Side-chain variants of a minibinder against a Varibaculum ComF family protein

A phenylalanine, touched by two helices of the starting 68-residue minibinder, lay at the centre of the site on the target, a ComF family protein from Varibaculum. All structures and binding effects described here were computed rather than measured, and may be mistaken.

Target sequence: MSAAIPIDAGIVKIWTLSVYQGSARKVVLAMKHSQAPYYQELPFFFGATAGKSIAASFPRPVIVCPAPSTFHFGKTAISSTAGRLAAGITSALEAEGVPVRLSGLLELKPGSKKQAGRSFEERRRGRAGSMRLATKADLDFSEEVLLVDDVITTGATIREAVRVINGEQAQVKAVFSFSVAEGNLKTA

Starting binder: SREEDIAEIERLKEEIRAAYEAGDLRKVYKTLNKYIQAAVGAETQETFDWGAEQLLEVPDEKVKKDNQ

The two are predicted to dock like this:
């Protein structure tokens, strides 16, 4: 399954497993909100399954980069649901022989607004300028970036992430998400 | 073949049901993993969604036992 999101310089490819409704929404909420170890491991499993499926698309070295999360004490992009999906993808790509590393290249700037509770058009515009390269980010021109998020709604998060990464002379090859909001798949 | 893929998915569903009836939750989990992998490789979103939701219904034996 794939979709595309417009970006300033073109369209970025998205791989996704589901549409964010019904069963997929229940799964996302369980992965994001349950403290039980079982539910904390599900994103890794789904990421590994997806990584095996897409591994042939990466003939060159790749950085798997989760979308940044809203910071709270003790939480990072790597420890989030997106981070655990990214870890699973990384594990599977490594097992398939792809030169790969997991890296949290991005962070949200202080004062960035939440996307929840906003209209589609407000969400579409609400991430511009909200991200920066993490202080310890290490980018190599020979590597391509696979961005990972748990749910893609308007693409605003992805568009801002692409802006930051491509501004550092690296290239986002594609995006993976567990699910995509129905509007982005463009209802018939 | 497509017929083989459909038969495998149906067999895996029956294996999951039997494992549930036997109370063998580790086998339920392992068989669901195989089912989901098959669903990602070949199938409609509905097949994947069913398997993913079934994973939510599998209680973590460690978590249940470790209310200890």

That residue, target F46, met I36 from binder helix 2 and F48, A52 and L55 from helix 3. Each variant was built on, and compared with, the best design so far, termed the baseline. All mutations were in the binder.

1. Carrying I36F/F48A, the binder was predicted to engage the target far less readily. I36 had rested against target F45 and F46, and F48 against target L17, S18, F46 and F178. The variant could not be placed reliably. Crowding at position 36 or a cavity at 48 may have been responsible, and neither mutation was kept.

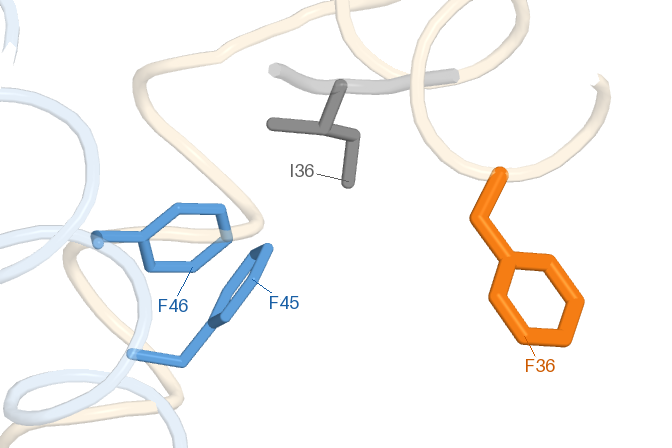
I36F overlaid on the baseline pose near target F45 and F46, with the old side chain gray, the new one orange and target residues blue. Dashes in these pictures mark polar contacts in a single prediction; the discussion ignores those that don't recur across predictions.

2. For the D49A/E53R variant, predicted affinity fell sharply. On helix 3, D49 had only grazed the target, whereas E53 had formed a hydrogen bond to target S23 and a salt bridge to target K26. No dependable binding geometry emerged. Arginine may have been repelled by the lysine, although its effect was not separated from that of D49A. The baseline stood.

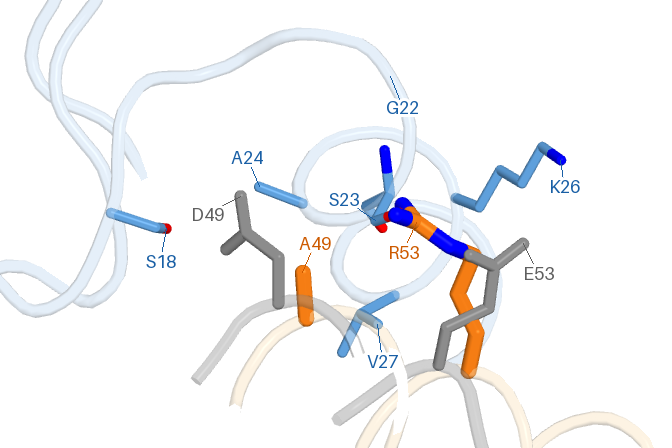
D49A/E53R overlaid on the baseline pose, beside target S18, S23, A24 and K26.

3. In the calculations, P59I/K62M was predicted to strengthen binding greatly. Neither helix 3 position had made a lasting target contact. Now I59 lay against target Y38, Y39 and L42, and M62 against Y38, while binder D60 gained a hydrogen bond to Y39 and binder V63 reached Y38. Covering the tyrosines with nonpolar groups probably helped, as might removing a helical proline. Both mutations entered the baseline.

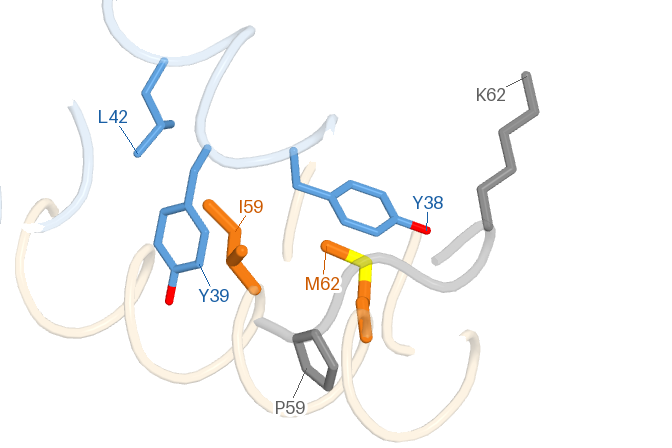
P59I/K62M with target Y38, Y39 and L42.

4. With L56H/I59A, the binder was expected to bind much as before. L56 had touched target K26, V27 and Y39, whereas histidine engaged only Y39, with hydrogen bonding. A59 kept Y39 but lost target Y38 and L42, and the salt bridge from binder E53 disappeared. New contacts between binder Y29 and target Y38 may have compensated. The pair was not retained.

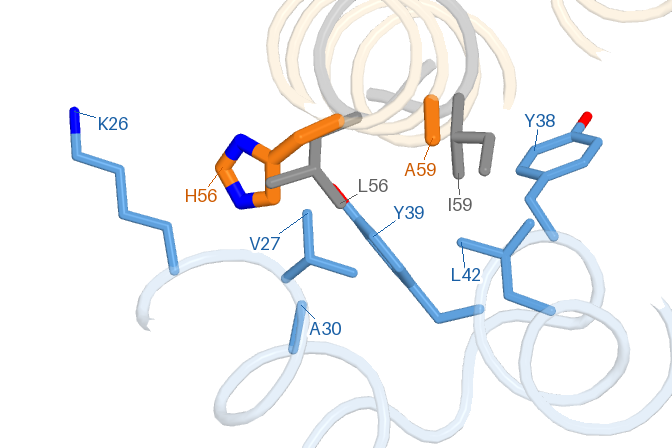
L56H/I59A with target K26, V27, Y38, Y39 and L42.

5. For I36W/D60M, modelled affinity dropped far below the baseline. I36 had contacted target F45 and F46, and D60 had hydrogen-bonded to target Y39, but the variant had no reliable placement and was set aside. Together with variant 1, this suggested too little room for an aromatic ring at position 36, though neither variant isolated that change.

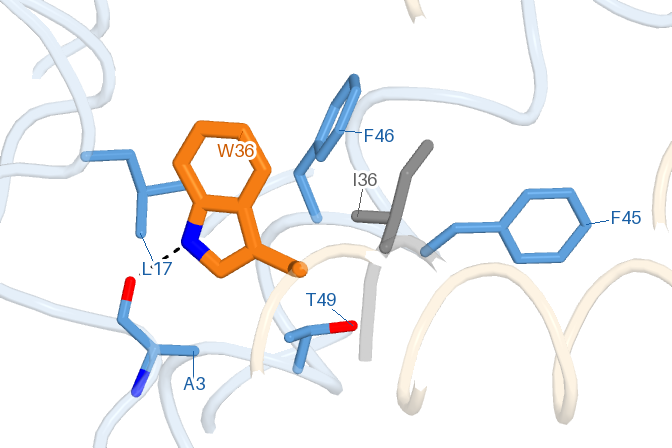
I36W with target L17, F45, F46 and T49.

6. A52M was predicted to strengthen binding. The helix 3 alanine had scarcely reached target V27, whereas methionine extended to target S23, A24, V27 and F46. Its flexible, nonpolar chain presumably filled space left empty by alanine. The gain came even though binder E53 lost its hydrogen bond to target S23 and its salt bridge to K26. This variant became the baseline.

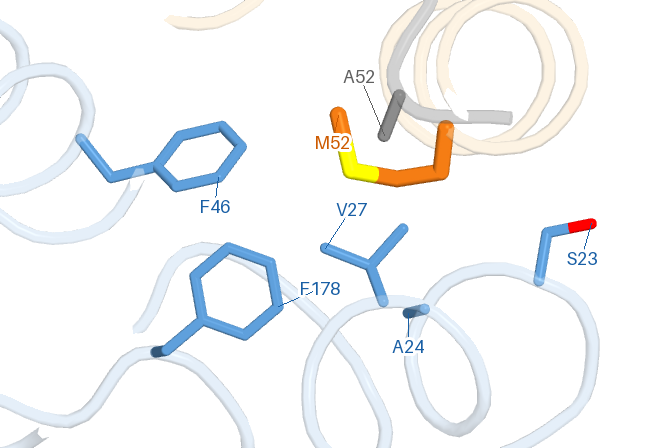
A52M among target S23, A24, V27, F46 and F178.

7. Bearing I59V, the binder was computed to bind about as readily as the baseline. Valine, like isoleucine, sat against target Y38 and Y39. Both side chains are branched and nonpolar, and the extra carbon of isoleucine apparently added little. I59 remained.

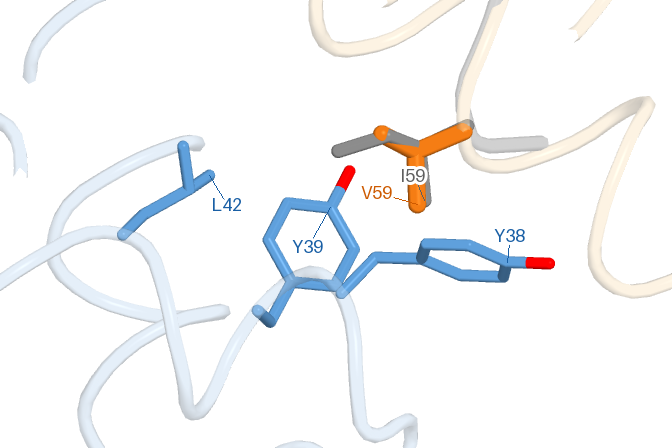
I59V beside target Y38, Y39 and L42.

8. For the D66P variant, predicted affinity stayed about level. D66 had hydrogen-bonded to target Y38, and proline made no persistent contact. Elsewhere, binder Y29 gained contact with Y38 and binder L56 lost its packing against target Y39. The hydrogen bond seemed dispensable, and proline was perhaps tolerated so near the chain end. It was not adopted.

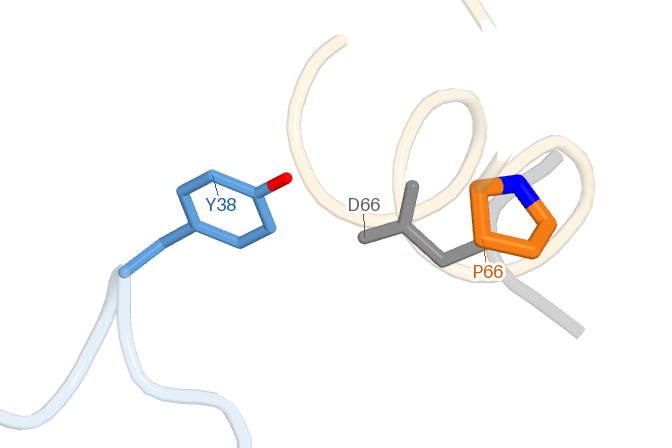
D66P beside target Y38.

9. Q37H/F48D was predicted to weaken binding severely. On helix 2, H37 kept the glutamine's contact with target T49 but not F45. D48 held none of the phenylalanine's contacts with target L17, S18, F46 and F178, and the binder shifted. A charge facing this largely nonpolar pocket was the likelier cause, although Q37H may have contributed. Both were discarded.

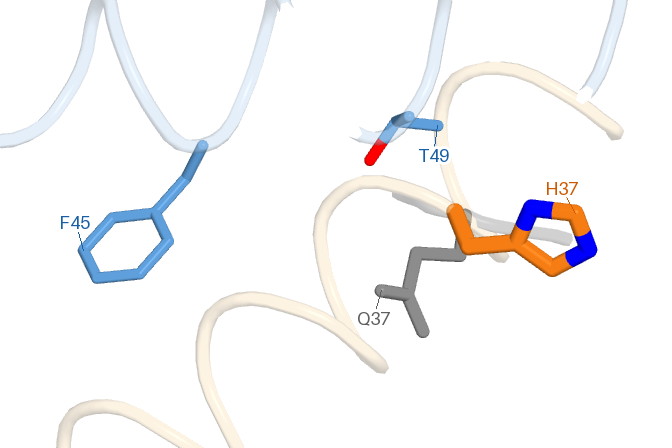
Q37H with target F45 and T49.

10. With M52S/L56G, the binder was expected to bind far less readily. M52 and L56 had together covered target S23, A24, K26, V27, Y39 and F46. Serine merely brushed V27 and F46, and glycine offered only a backbone hydrogen bond to Y39. Lost nonpolar packing was a plausible cause, and glycine may also have loosened helix 3. The baseline was unchanged.

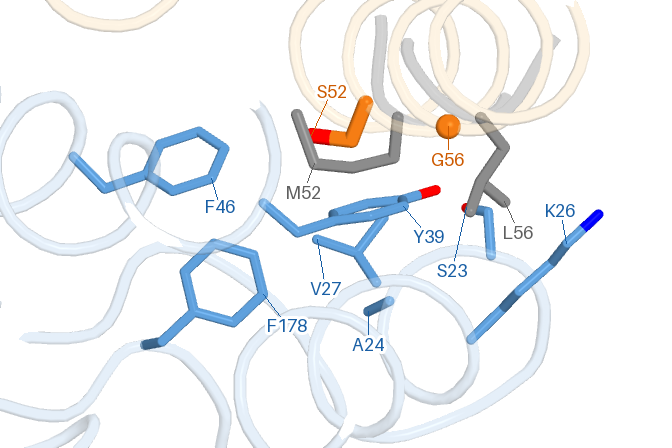
M52S/L56G with target S23, K26, V27, Y39 and F46.

11. For F48Y/E53Q, computed affinity fell steeply. Tyrosine stayed against target L17 and S18 but lost F46 and F178, and binder I36 also parted from F46. Position 53 only skimmed target S23 before and after. The contacts thus pointed to a poorly accommodated hydroxyl group at position 48, without proving it. The pair was dropped.

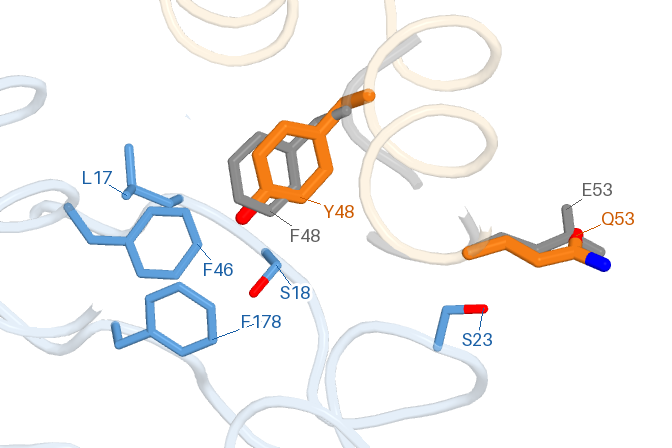
F48Y/E53Q with target L17, S18, S23, F46 and F178.

12. In the calculations, F48P was predicted to weaken binding greatly. Phenylalanine had bridged target L17, S18, F46 and F178, and with proline no trustworthy complex was obtained. This single mutation showed the sensitivity of the position, though it could reflect distortion of helix 3 as well as loss of the ring. F48 stayed.

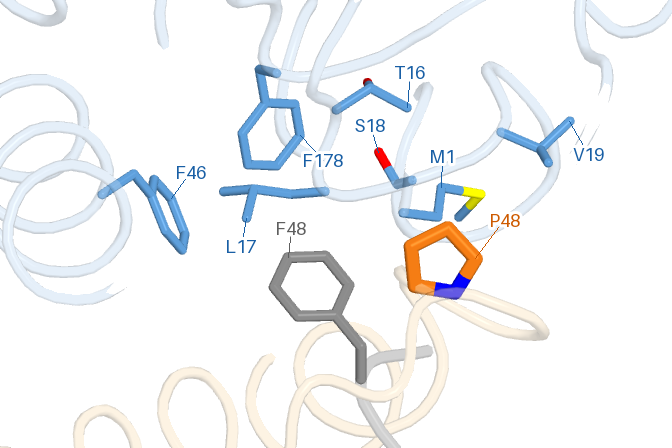
F48P overlaid on the baseline pose, near target L17, S18, F46 and F178.

13. Carrying F48H/L56V, the binder was modelled as binding much less readily. Histidine exchanged the packing of F48 for a hydrogen bond to the backbone of target L17. The shorter valine hardly reached target K26, V27 and Y39, which leucine had covered. A polar bond apparently could not repay the packing lost at the two positions, and neither mutation was kept.

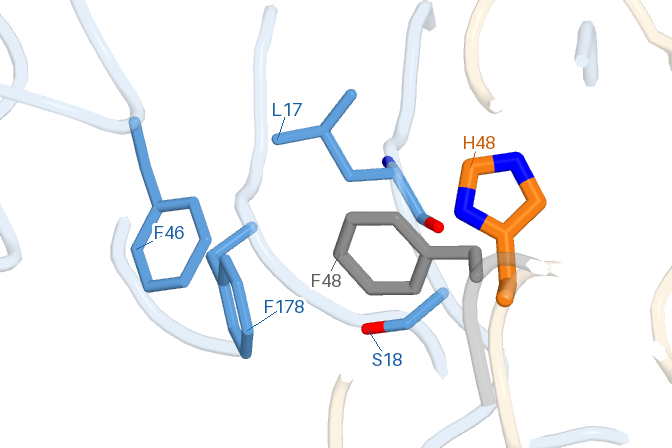
F48H with target L17, S18, F46 and F178.

14. For the Q45W variant, expected affinity was essentially unchanged. The helix 3 glutamine had hydrogen-bonded to the backbone of target L17, while tryptophan spread over target M1, T16, L17, S18 and V19. The broader contact may simply have offset the lost bond. Q45 was retained.

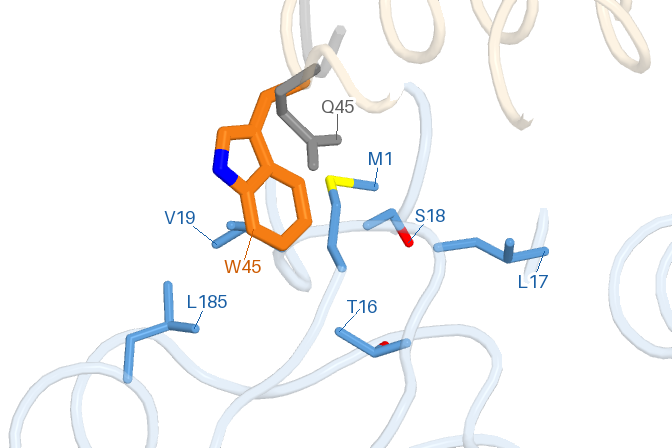
Q45W with target M1, T16, L17, S18 and V19.

15. N33H/E53Q was predicted to improve binding. On helix 2, histidine lay against target F45 as asparagine had, and position 53 still made only glancing contact with target S23. Binder V28 gained contact with target Y38, and binder Y29 with target P37 and Y38, while Y29 lost a hydrogen bond to target E41. The contacts did not clearly explain the gain or assign it to either mutation. Both joined the baseline.

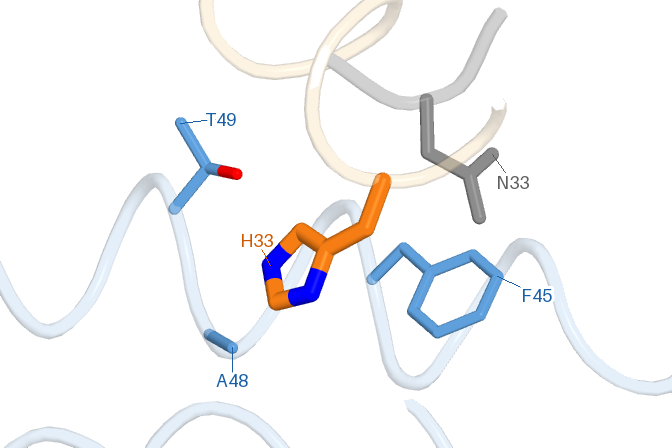
N33H near target F45, A48 and T49, with the previous binder overlaid on the new pose.

16. With D49N, the binder was predicted to bind about as before. Aspartate had lightly touched target S23, and the asparagine variant formed a backbone hydrogen bond with it, while binder F48 lost contact with target L17. The negative charge at position 49 appeared unnecessary, and the mutation was not carried forward.

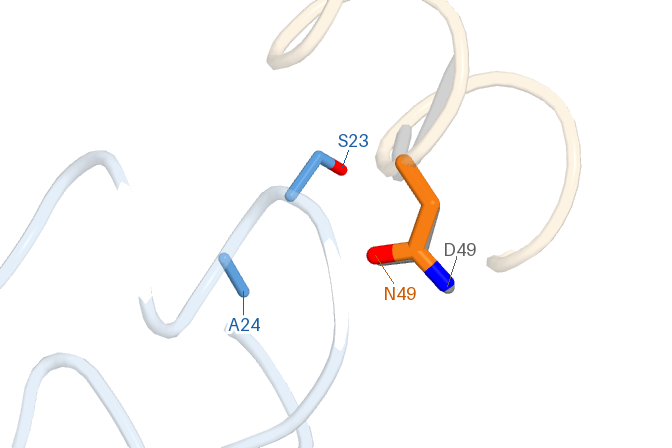
D49N beside target S23 and A24.

The best design overall was variant 15, which carried N33H/A52M/E53Q/P59I/K62M and was predicted, with a confidently modelled interface, to bind far more strongly than the start.

Final binder: SREEDIAEIERLKEEIRAAYEAGDLRKVYKTLHKYIQAAVGAETQETFDWGMQQLLEVIDEMVKKDNQ

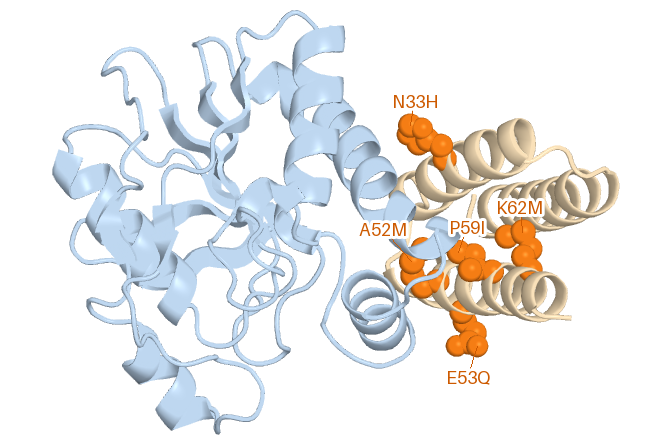
The final complex, with the target pale blue, the binder pale orange and side chains that differ from the start as orange spheres.

Taken together, the predictions favored nonpolar coverage of the target's aromatic residues. On binder helix 3, they preferred phenylalanine at 48, against target L17, F46 and F178, and methionine over alanine at 52, against target V27 and F46. A sizeable residue at 56 and the nonpolar pair I59 and M62 extended the interface over target Y38 and Y39, although 59 tolerated smaller side chains. On helix 2, the favored design kept the aliphatic I36 against target F45 and F46, and placed histidine at 33, a change tested only alongside E53Q. The acidic groups at binder positions 49, 53 and 66 appeared dispensable. The predictions disfavored every variant that replaced F48, as well as those with an aromatic residue at 36, D49A with E53R, or small residues at both 52 and 56, though most of that evidence came from paired mutations.